# Tuning a minibinder against a helix-turn-helix domain protein

The binder covered a largely helical surface toward the C-terminal end of a helix-turn-helix domain protein from the Terrabacteria group, where aliphatic and aromatic side chains lie among charged ones. All structures and binding outcomes here came from computation rather than experiment.

Target sequence: MIQNLGEKVKLLRKRRNLKQEDLANLLNLSRAQISNLEKGKRNFSLNQLEKICEFFNVEMSYFIMAETTDSCMDLIEKAKLLFESKKLTNIQKEDLFASIMKIYLDAKDNN

Starting binder, 94 residues: QSAIDAFLEKLAKLPPDQQLLLPLLFGLFAALINAGDEEEGIELVIRATRRVVERKKEEIEQRDISDEEKERKIARVEEIGKNLIEKIKELVKQ

Backbone model:
Amino acid sequence: MIQNLGEKVKLLRKRRNLKQEDLANLLNLSRAQISNLEKGKRNFSLNQLEKICEFFNVEMSYFIMAETTDSCMDLIEKAKLLFESKKLTNIQKEDLFASIMKIYLDAKDNN
Amino acid sequence: QSAIDAFLEKLAKLPPDQQLLLPLLFGLFAALINAGDEEEGIELVIRATRRVVERKKEEIEQRDISDEEKERKIARVEEIGKNLIEKIKELVKQ
């Protein structure tokens, strides 16, 4: 799961004809650290993923799919359907996002 | 109602590092999908984020931890909410 994320970063890098050193400079890391991240031996931090998204002009969903594959993709698609649904009022959509935000804050608090 | 509950249950089961990325993504969905009115979508995100941040601050205040630790955790929660809203506004502005 984590290995898929590093492979996606490597693919993006190669498609732009960039060297590992270029990513190292972007993230303020050594080339060896980039190699370990791309091989999945270490995990990307959220800040590292945000910088990568900004640099490559990709959405964070590109990397979420790399980490959890089909189950994360299923949740993303279900979220689109729920927010597009005429069955939910704007208040209910607000409550849905609030529930998602609560899960996020609870996870952040435990770190 | 049951679809929402099932969705939230699956979301909470994701690994914690993946849970940390999801509000940005879903905030973007809310802002963009909410019917081609990005301003209504952003307002929805702001209201929900404010509400949850305030609830989390109240919960921290009631914990059996030092006042110093409460202050640090509350400041962190406020910063997280502020930064999330700012990032969503930046992404929607494209």

Each variant made swaps in the incumbent, the best binder up to that point.

## 1. Gln18Thr + Leu44Asp

In simulations of the complex, Gln18Thr + Leu44Asp was predicted to bind less favorably than the incumbent. Binder Gln18 in helix 2 had only grazed target Glu67 and Thr68, while binder Leu44 in helix 3 had rested against target Lys93 and Glu94. The variant could not be placed reliably. An aspartate beside Glu94 plausibly traded packing for repulsion, though neither swap was tested alone.

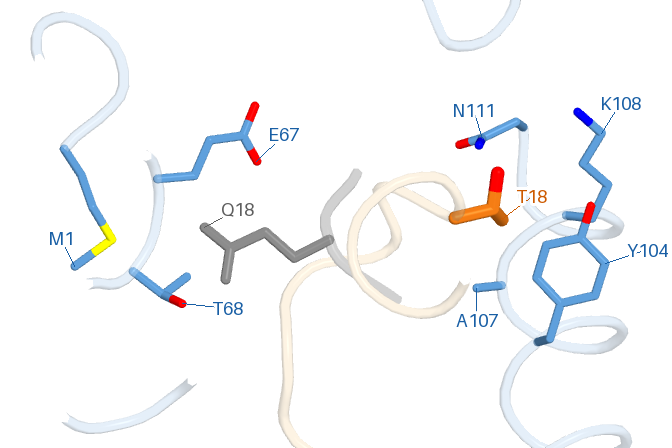
Gln18Thr overlaid on the earlier pose, with the old side chain gray, the new one orange and target residues, including Glu67 and Thr68, blue. Only one of the repeated predictions is pictured each time, with dashes for its possible hydrogen bonds; the text follows the consensus of the predictions, so the two can differ.

## 2. Glu40Gln + Arg76Tyr

Predicted affinity after Glu40Gln + Arg76Tyr stood level with the incumbent's, so neither was kept. Binder position 40 in helix 3 brushed target Asn90 either way. In helix 4, Arg76 had hydrogen-bonded to the backbone of target Lys108 while sitting near its positive charge. In a shifted pose, tyrosine kept only the packing, so losing the bond and relieving the repulsion may have cancelled out.

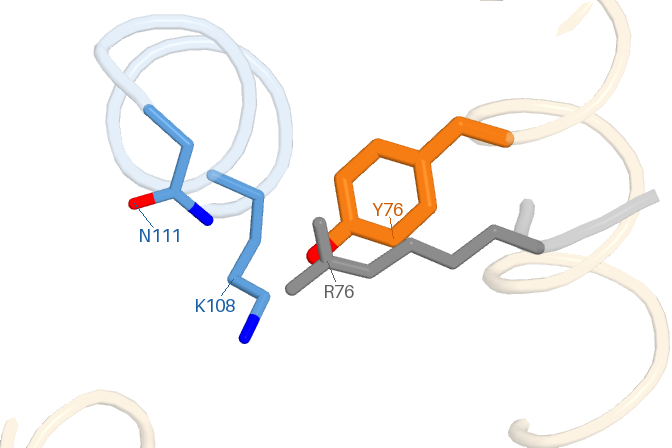
Arg76Tyr beside target Lys108 and Asn111.

## 3. Leu20Glu + Leu44Ala + Arg51Asn

Leu20Glu + Leu44Ala + Arg51Asn was expected to weaken binding. Binder Leu20 in helix 2 had leaned on target Tyr104 and Lys108, and binder Arg51 in helix 3 had formed a salt bridge with target Asp95. No trustworthy pose emerged. Removing that charge and two leucine surfaces offered several possible causes, which this variant could not separate.

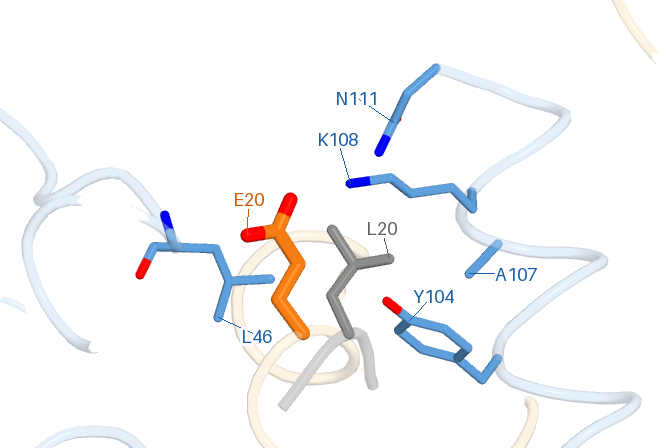
Leu20Glu overlaid on the earlier pose, near target Tyr104, Ala107 and Lys108.

## 4. Lys10Leu + Arg63Ser

The Lys10Leu + Arg63Ser variant was modelled as binding less favorably than the incumbent. Binder Lys10 in helix 1 had touched target Leu75, close to the like charge of target Lys78, and the binder's loop residue Arg63 had paired with target Asp109. The new pose was uncertain. Losing the salt bridge may have outweighed any relief from repulsion.

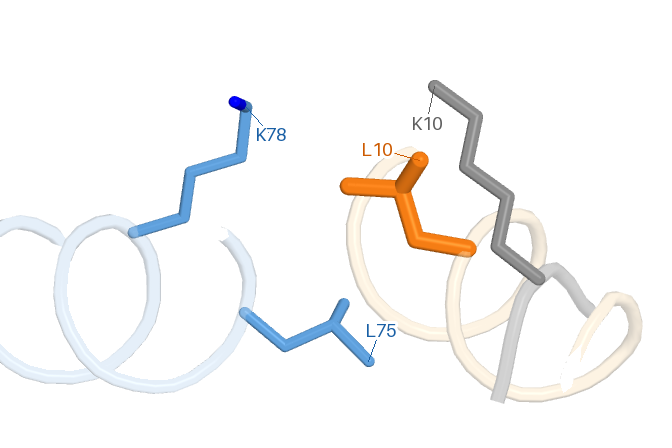
Lys10Leu beside target Leu75 and Lys78.

## 5. Leu20Arg + Ala48Val + Val52Ile + Lys56Glu

Computed affinity after Leu20Arg + Ala48Val + Val52Ile + Lys56Glu fell far below the incumbent's. Along binder helix 3, Ala48 and Val52 had fitted against target Phe97, Ala98, Met101 and Lys102, while Lys56 had bridged to target Asp106 and Asp109. Without a dependable pose, the causes could only be inferred: Glu56 would face two acids, Arg20 could approach target Lys108, and the larger branched residues might crowd the helices apart.

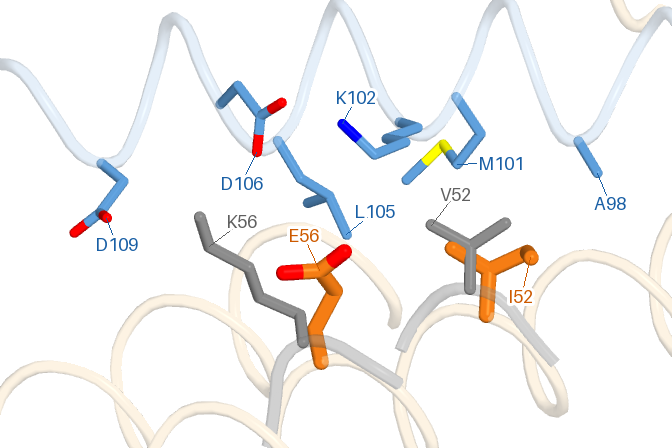
Val52Ile + Lys56Glu overlaid on the earlier pose, facing target Ala98, Met101, Asp106 and Asp109.

## 6. Ala12Ile + Arg76Asp

Ala12Ile + Arg76Asp was expected to leave binding as it was, and the incumbent stayed. In binder helix 1, isoleucine met target Ile103 just as alanine had. Binder Asp76 made no lasting contact despite being opposite in charge to target Lys108, again suggesting that the arginine offered little net benefit.

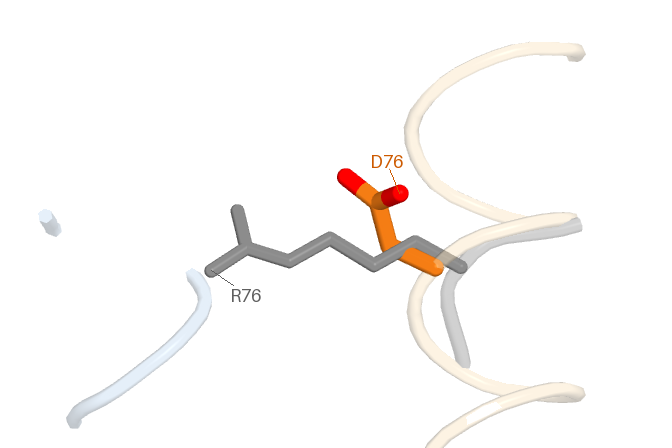
Arg76Asp with the old binder overlaid on the new pose and no target residue near enough to draw.

## 7. Lys10Asn + Arg47Phe

In complex with the target, Lys10Asn + Arg47Phe was predicted to bind less favorably than the incumbent. Binder Arg47 in helix 3 had both lain against target Glu94 and formed a salt bridge with it. Phenylalanine cannot replace that charge, and the short asparagine might not reach target Leu75. Either could have mattered, but the pose was too uncertain to tell.

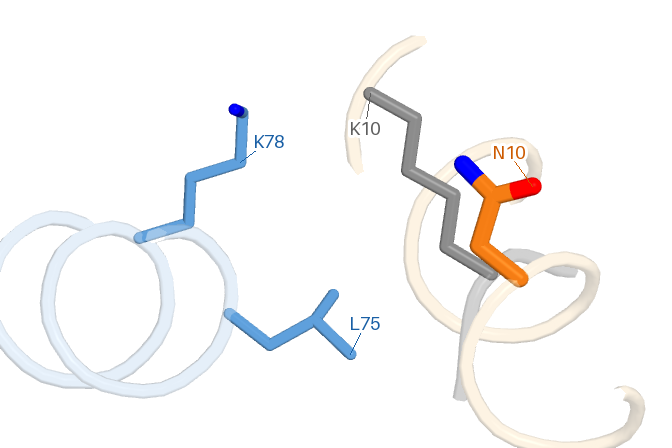
Lys10Asn overlaid on the earlier pose, next to target Leu75 and Lys78.

## 8. Gln18Pro + Leu20Glu + Ala30Tyr + Val77Phe

Predicted affinity after Gln18Pro + Leu20Glu + Ala30Tyr + Val77Phe rose above the incumbent's, and all four swaps were carried forward. The pose shifted, and previously marginal binder positions became engaged. In helix 2, Pro18 met target Ala107 and Lys108, and Tyr30 reached target Leu46, Met60 and Ile64. In helix 4, where valine had only skimmed target Leu105, Phe77 covered that residue plus target Lys108 and Asp109.

The added ring surfaces probably helped by burying more of the target. Binder Glu20, now against target Thr69, had also appeared in unsuccessful variant 3, so its own effect remained unclear.

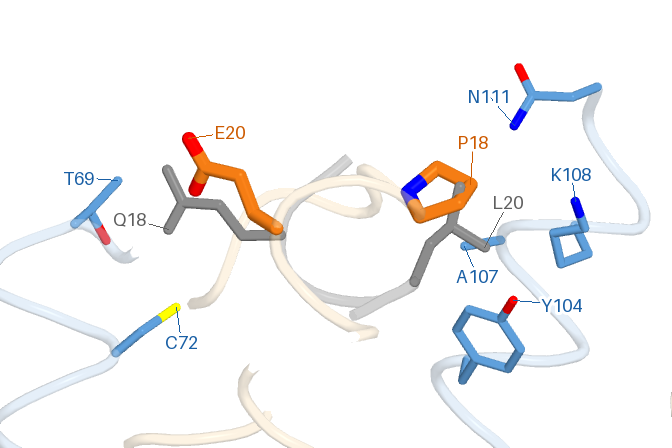
Gln18Pro + Leu20Glu near target Thr69, Ala107 and Lys108, with the old binder overlaid on the new pose.

## 9. Leu14Asn + Tyr30Asn + Phe77Ala

Leu14Asn + Tyr30Asn + Phe77Ala was predicted to weaken binding and was dropped. The binder's loop residue Leu14 had sat against target Ser71 and Leu75, and none of the three replacements held a steady contact. This supported a role for large hydrophobic side chains at these positions as a group, without singling one out.

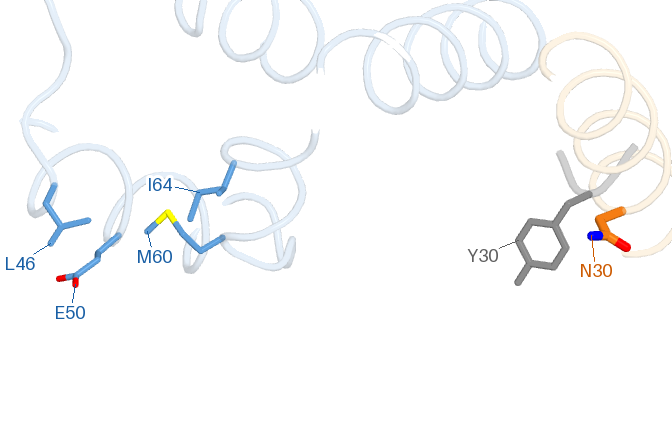
Tyr30Asn with target Leu46, Glu50, Met60 and Ile64.

## 10. Leu28Ser + Leu44Met

In the simulated complex, Leu28Ser + Leu44Met was predicted to bind more favorably and became the incumbent. Binder Leu28 in helix 2 had contacted target Ala79, Phe97 and Ile100. Serine sat against target Phe83 and Phe97, and binder Leu25 now reached Phe97 too, so the smaller residue may have let the helix settle differently. Binder Met44 kept leucine's partners, target Asn90, Lys93 and Glu94, with a more flexible nonpolar chain.

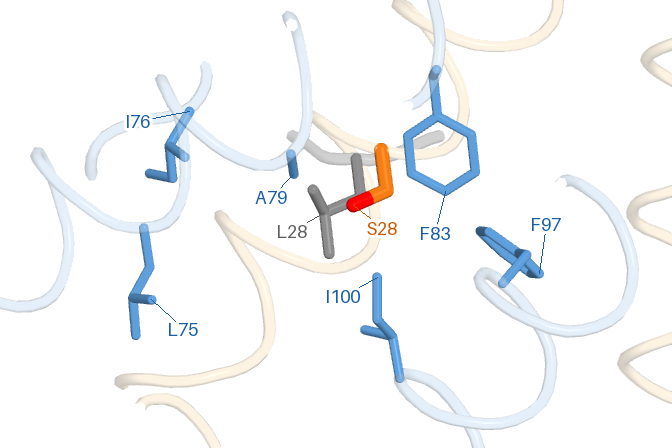
Leu28Ser among target Ala79, Phe83, Phe97 and Ile100.

## 11. Lys10Gln + Glu68Ala + Arg76Phe

Computed affinity after Lys10Gln + Glu68Ala + Arg76Phe about matched the incumbent's, and the swaps were not retained. Binder Gln10 stayed on target Leu75 and added hydrogen bonds to target Asp74 and Lys78. In binder helix 4, position 68 remained out of contact and Phe76 only grazed target Lys108. Exposed hydrogen bonds compete with water, which may explain the lack of gain.

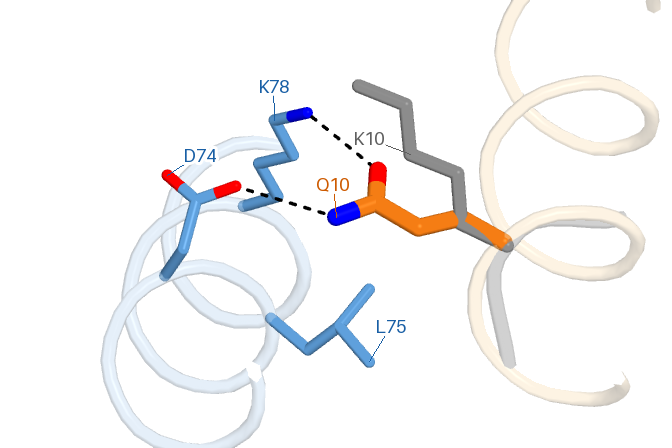
Lys10Gln with target Asp74, Leu75 and Lys78.

## 12. Ala31Ile + Ala48Met

Ala31Ile + Ala48Met was expected to weaken binding severely. Binder position 31 in helix 2 kept target Lys80 and Phe83 as neighbors, but position 48 moved from target Ala98 to Glu94 and Phe97. Contacts were gained and lost elsewhere, with binder Leu25 leaving target Phe97 and binder Leu32 arriving there. Crowding seemed likely, especially as variant 5 had also enlarged Ala48, though neither isolated that position.

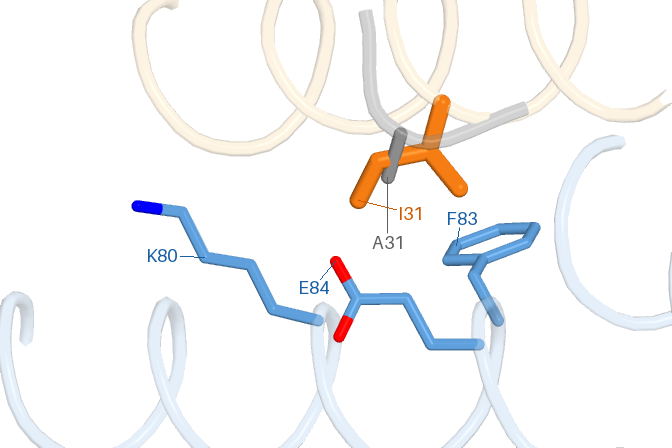
Ala31Ile near target Lys80, Phe83 and Glu84, with the old binder overlaid on the new pose.

## 13. Leu21Met + Arg47Met

When modelled with the target, Leu21Met + Arg47Met was predicted to bind less favorably than the incumbent. Binder Met21 in helix 2 preserved the contacts with target Ile103 and Tyr104. Binder Met47 lost the salt bridge and scarcely reached target Glu94, while nearby Met44 came off target Lys93. Together with variant 7, this suggested that the arginine was worth keeping.

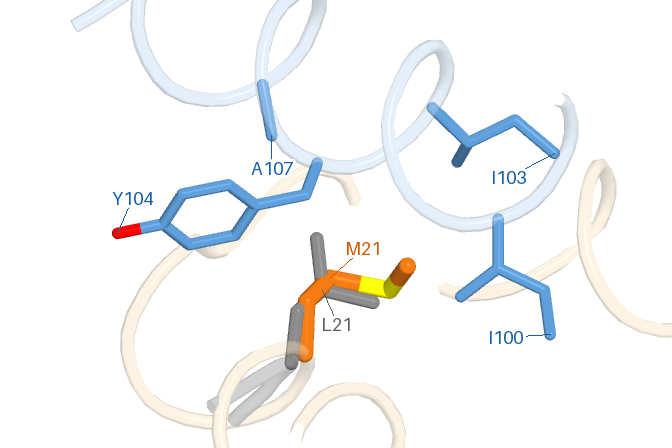
Leu21Met against target Ile100, Ile103, Tyr104 and Ala107.

## 14. Ala12Arg + Leu24Ile + Leu84Phe

Predicted affinity after Ala12Arg + Leu24Ile + Leu84Phe stood above the incumbent's, and all three were kept. Binder Arg12 reached target Ile103, which alanine no longer touched steadily. In helix 2, Ile24 retained target Leu75 and Ile76 while exchanging Ile100 for Cys72. In helix 4, Phe84 added target Phe97 to leucine's contact with target Met101. Longer reach and aromatic packing were both plausible contributors.

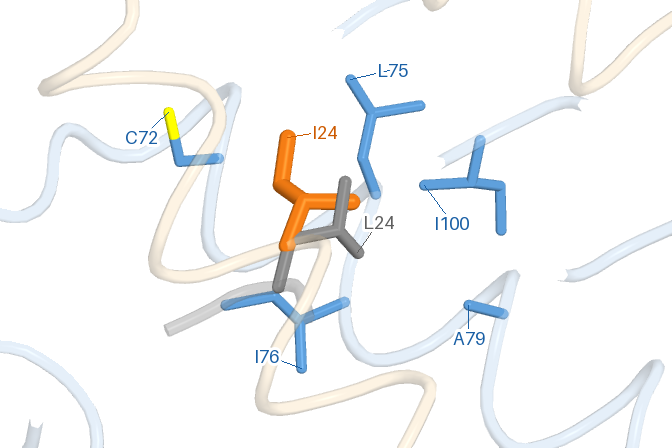
Leu24Ile among target Cys72, Leu75, Ile76 and Ile100.

## 15. Ala3Pro + Pro23Trp

Ala3Pro + Pro23Trp was expected to improve binding and became the incumbent. Binder position 3, early in helix 1, stayed at the fringe of target Leu82. In helix 2, Trp23 lay against target Cys72, whereas proline had met target Met65. Binder Leu11 gained target Leu75 and binder Ala48 gained target Phe97, but other contacts disappeared. Removing a helical proline may have helped, as the contacts alone gave no clear explanation.

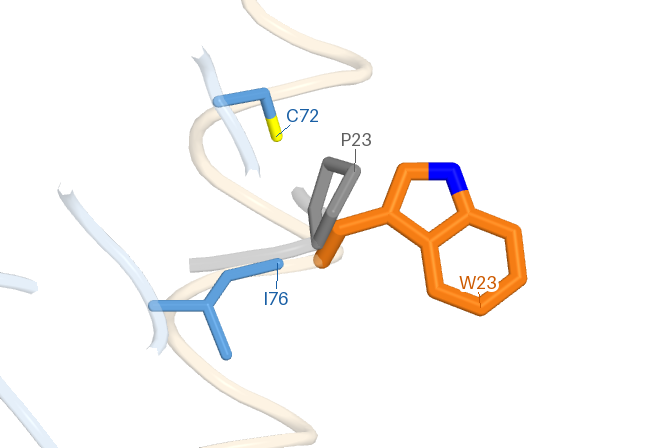
Pro23Trp beside target Cys72 and Ile76, with the old binder overlaid on the new pose.

## 16. Ile4Ala + Trp23Glu

In simulations, Ile4Ala + Trp23Glu was predicted to bind about as favorably as the incumbent, which stayed. Binder Ala4 in helix 1 kept target Leu96 but lost target Leu88, and binder Glu23 only brushed target Cys72 and Ile76. The tryptophan ring therefore seemed dispensable.

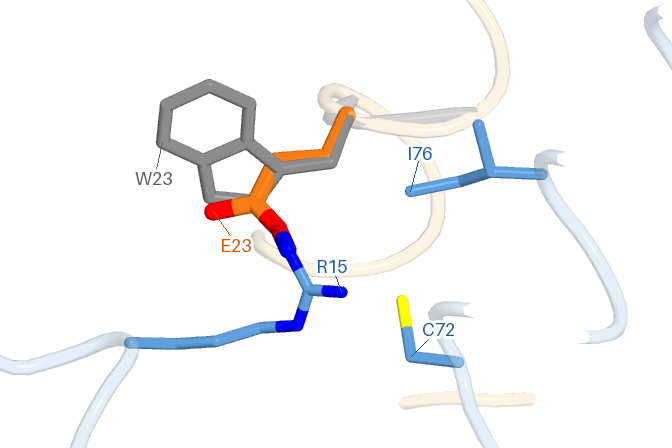
Trp23Glu near target Arg15, Cys72 and Ile76, with the old binder overlaid on the new pose.

## The final design and what the predictions favored

Variant 15 was the best overall, with far better predicted binding than the start. It carried Ala3Pro + Ala12Arg + Gln18Pro + Leu20Glu + Pro23Trp + Leu24Ile + Leu28Ser + Ala30Tyr + Leu44Met + Val77Phe + Leu84Phe.

Final sequence: QSPIDAFLEKLRKLPPDPQELLWILFGSFYALINAGDEEEGIEMVIRATRRVVERKKEEIEQRDISDEEKERKIARFEEIGKNFIEKIKELVKQ

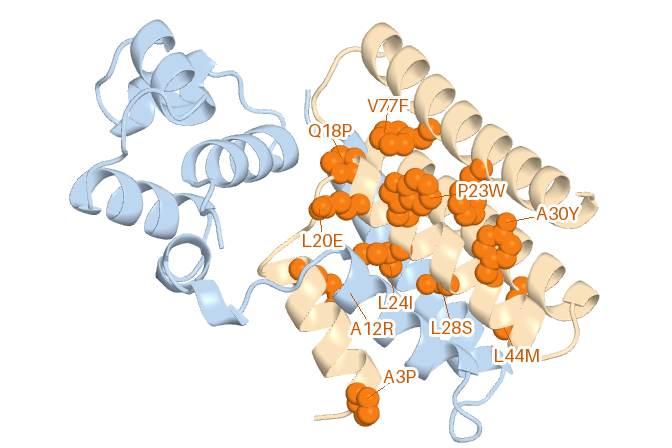
The final complex, with the target pale blue, the binder pale orange and side chains that differ from the start as orange spheres.

Because swaps always came in groups, preferences at single positions were inferences. The predictions favored broad hydrophobic coverage: binder Phe7 and Leu11 on target Leu75 and Ile100, binder Leu21 and Leu25 around target Tyr104, and binder Val52 on target Ala98 and Met101. Aromatics suited binder positions 77 and 84, against target Leu105 and Phe97 respectively. Binder Tyr30 arrived in a successful variant, but its contacts did not persist in the final model.

Small side chains were favored at binder positions 28, 31 and 48, and leucine or methionine at 44. The target's acidic edge suited positive partners: binder Arg47 for Glu94, Arg51 for Asp95, Lys56 for Asp106 and Asp109, and Arg63 for Asp109. Binder position 76 tolerated very different residues.

The predictions disfavored variants that removed or reversed those salt-bridging charges, shortened binder position 44, or stripped hydrophobic bulk from positions 14, 30 and 77 together. The largest predicted losses both came from variants that enlarged binder Ala48.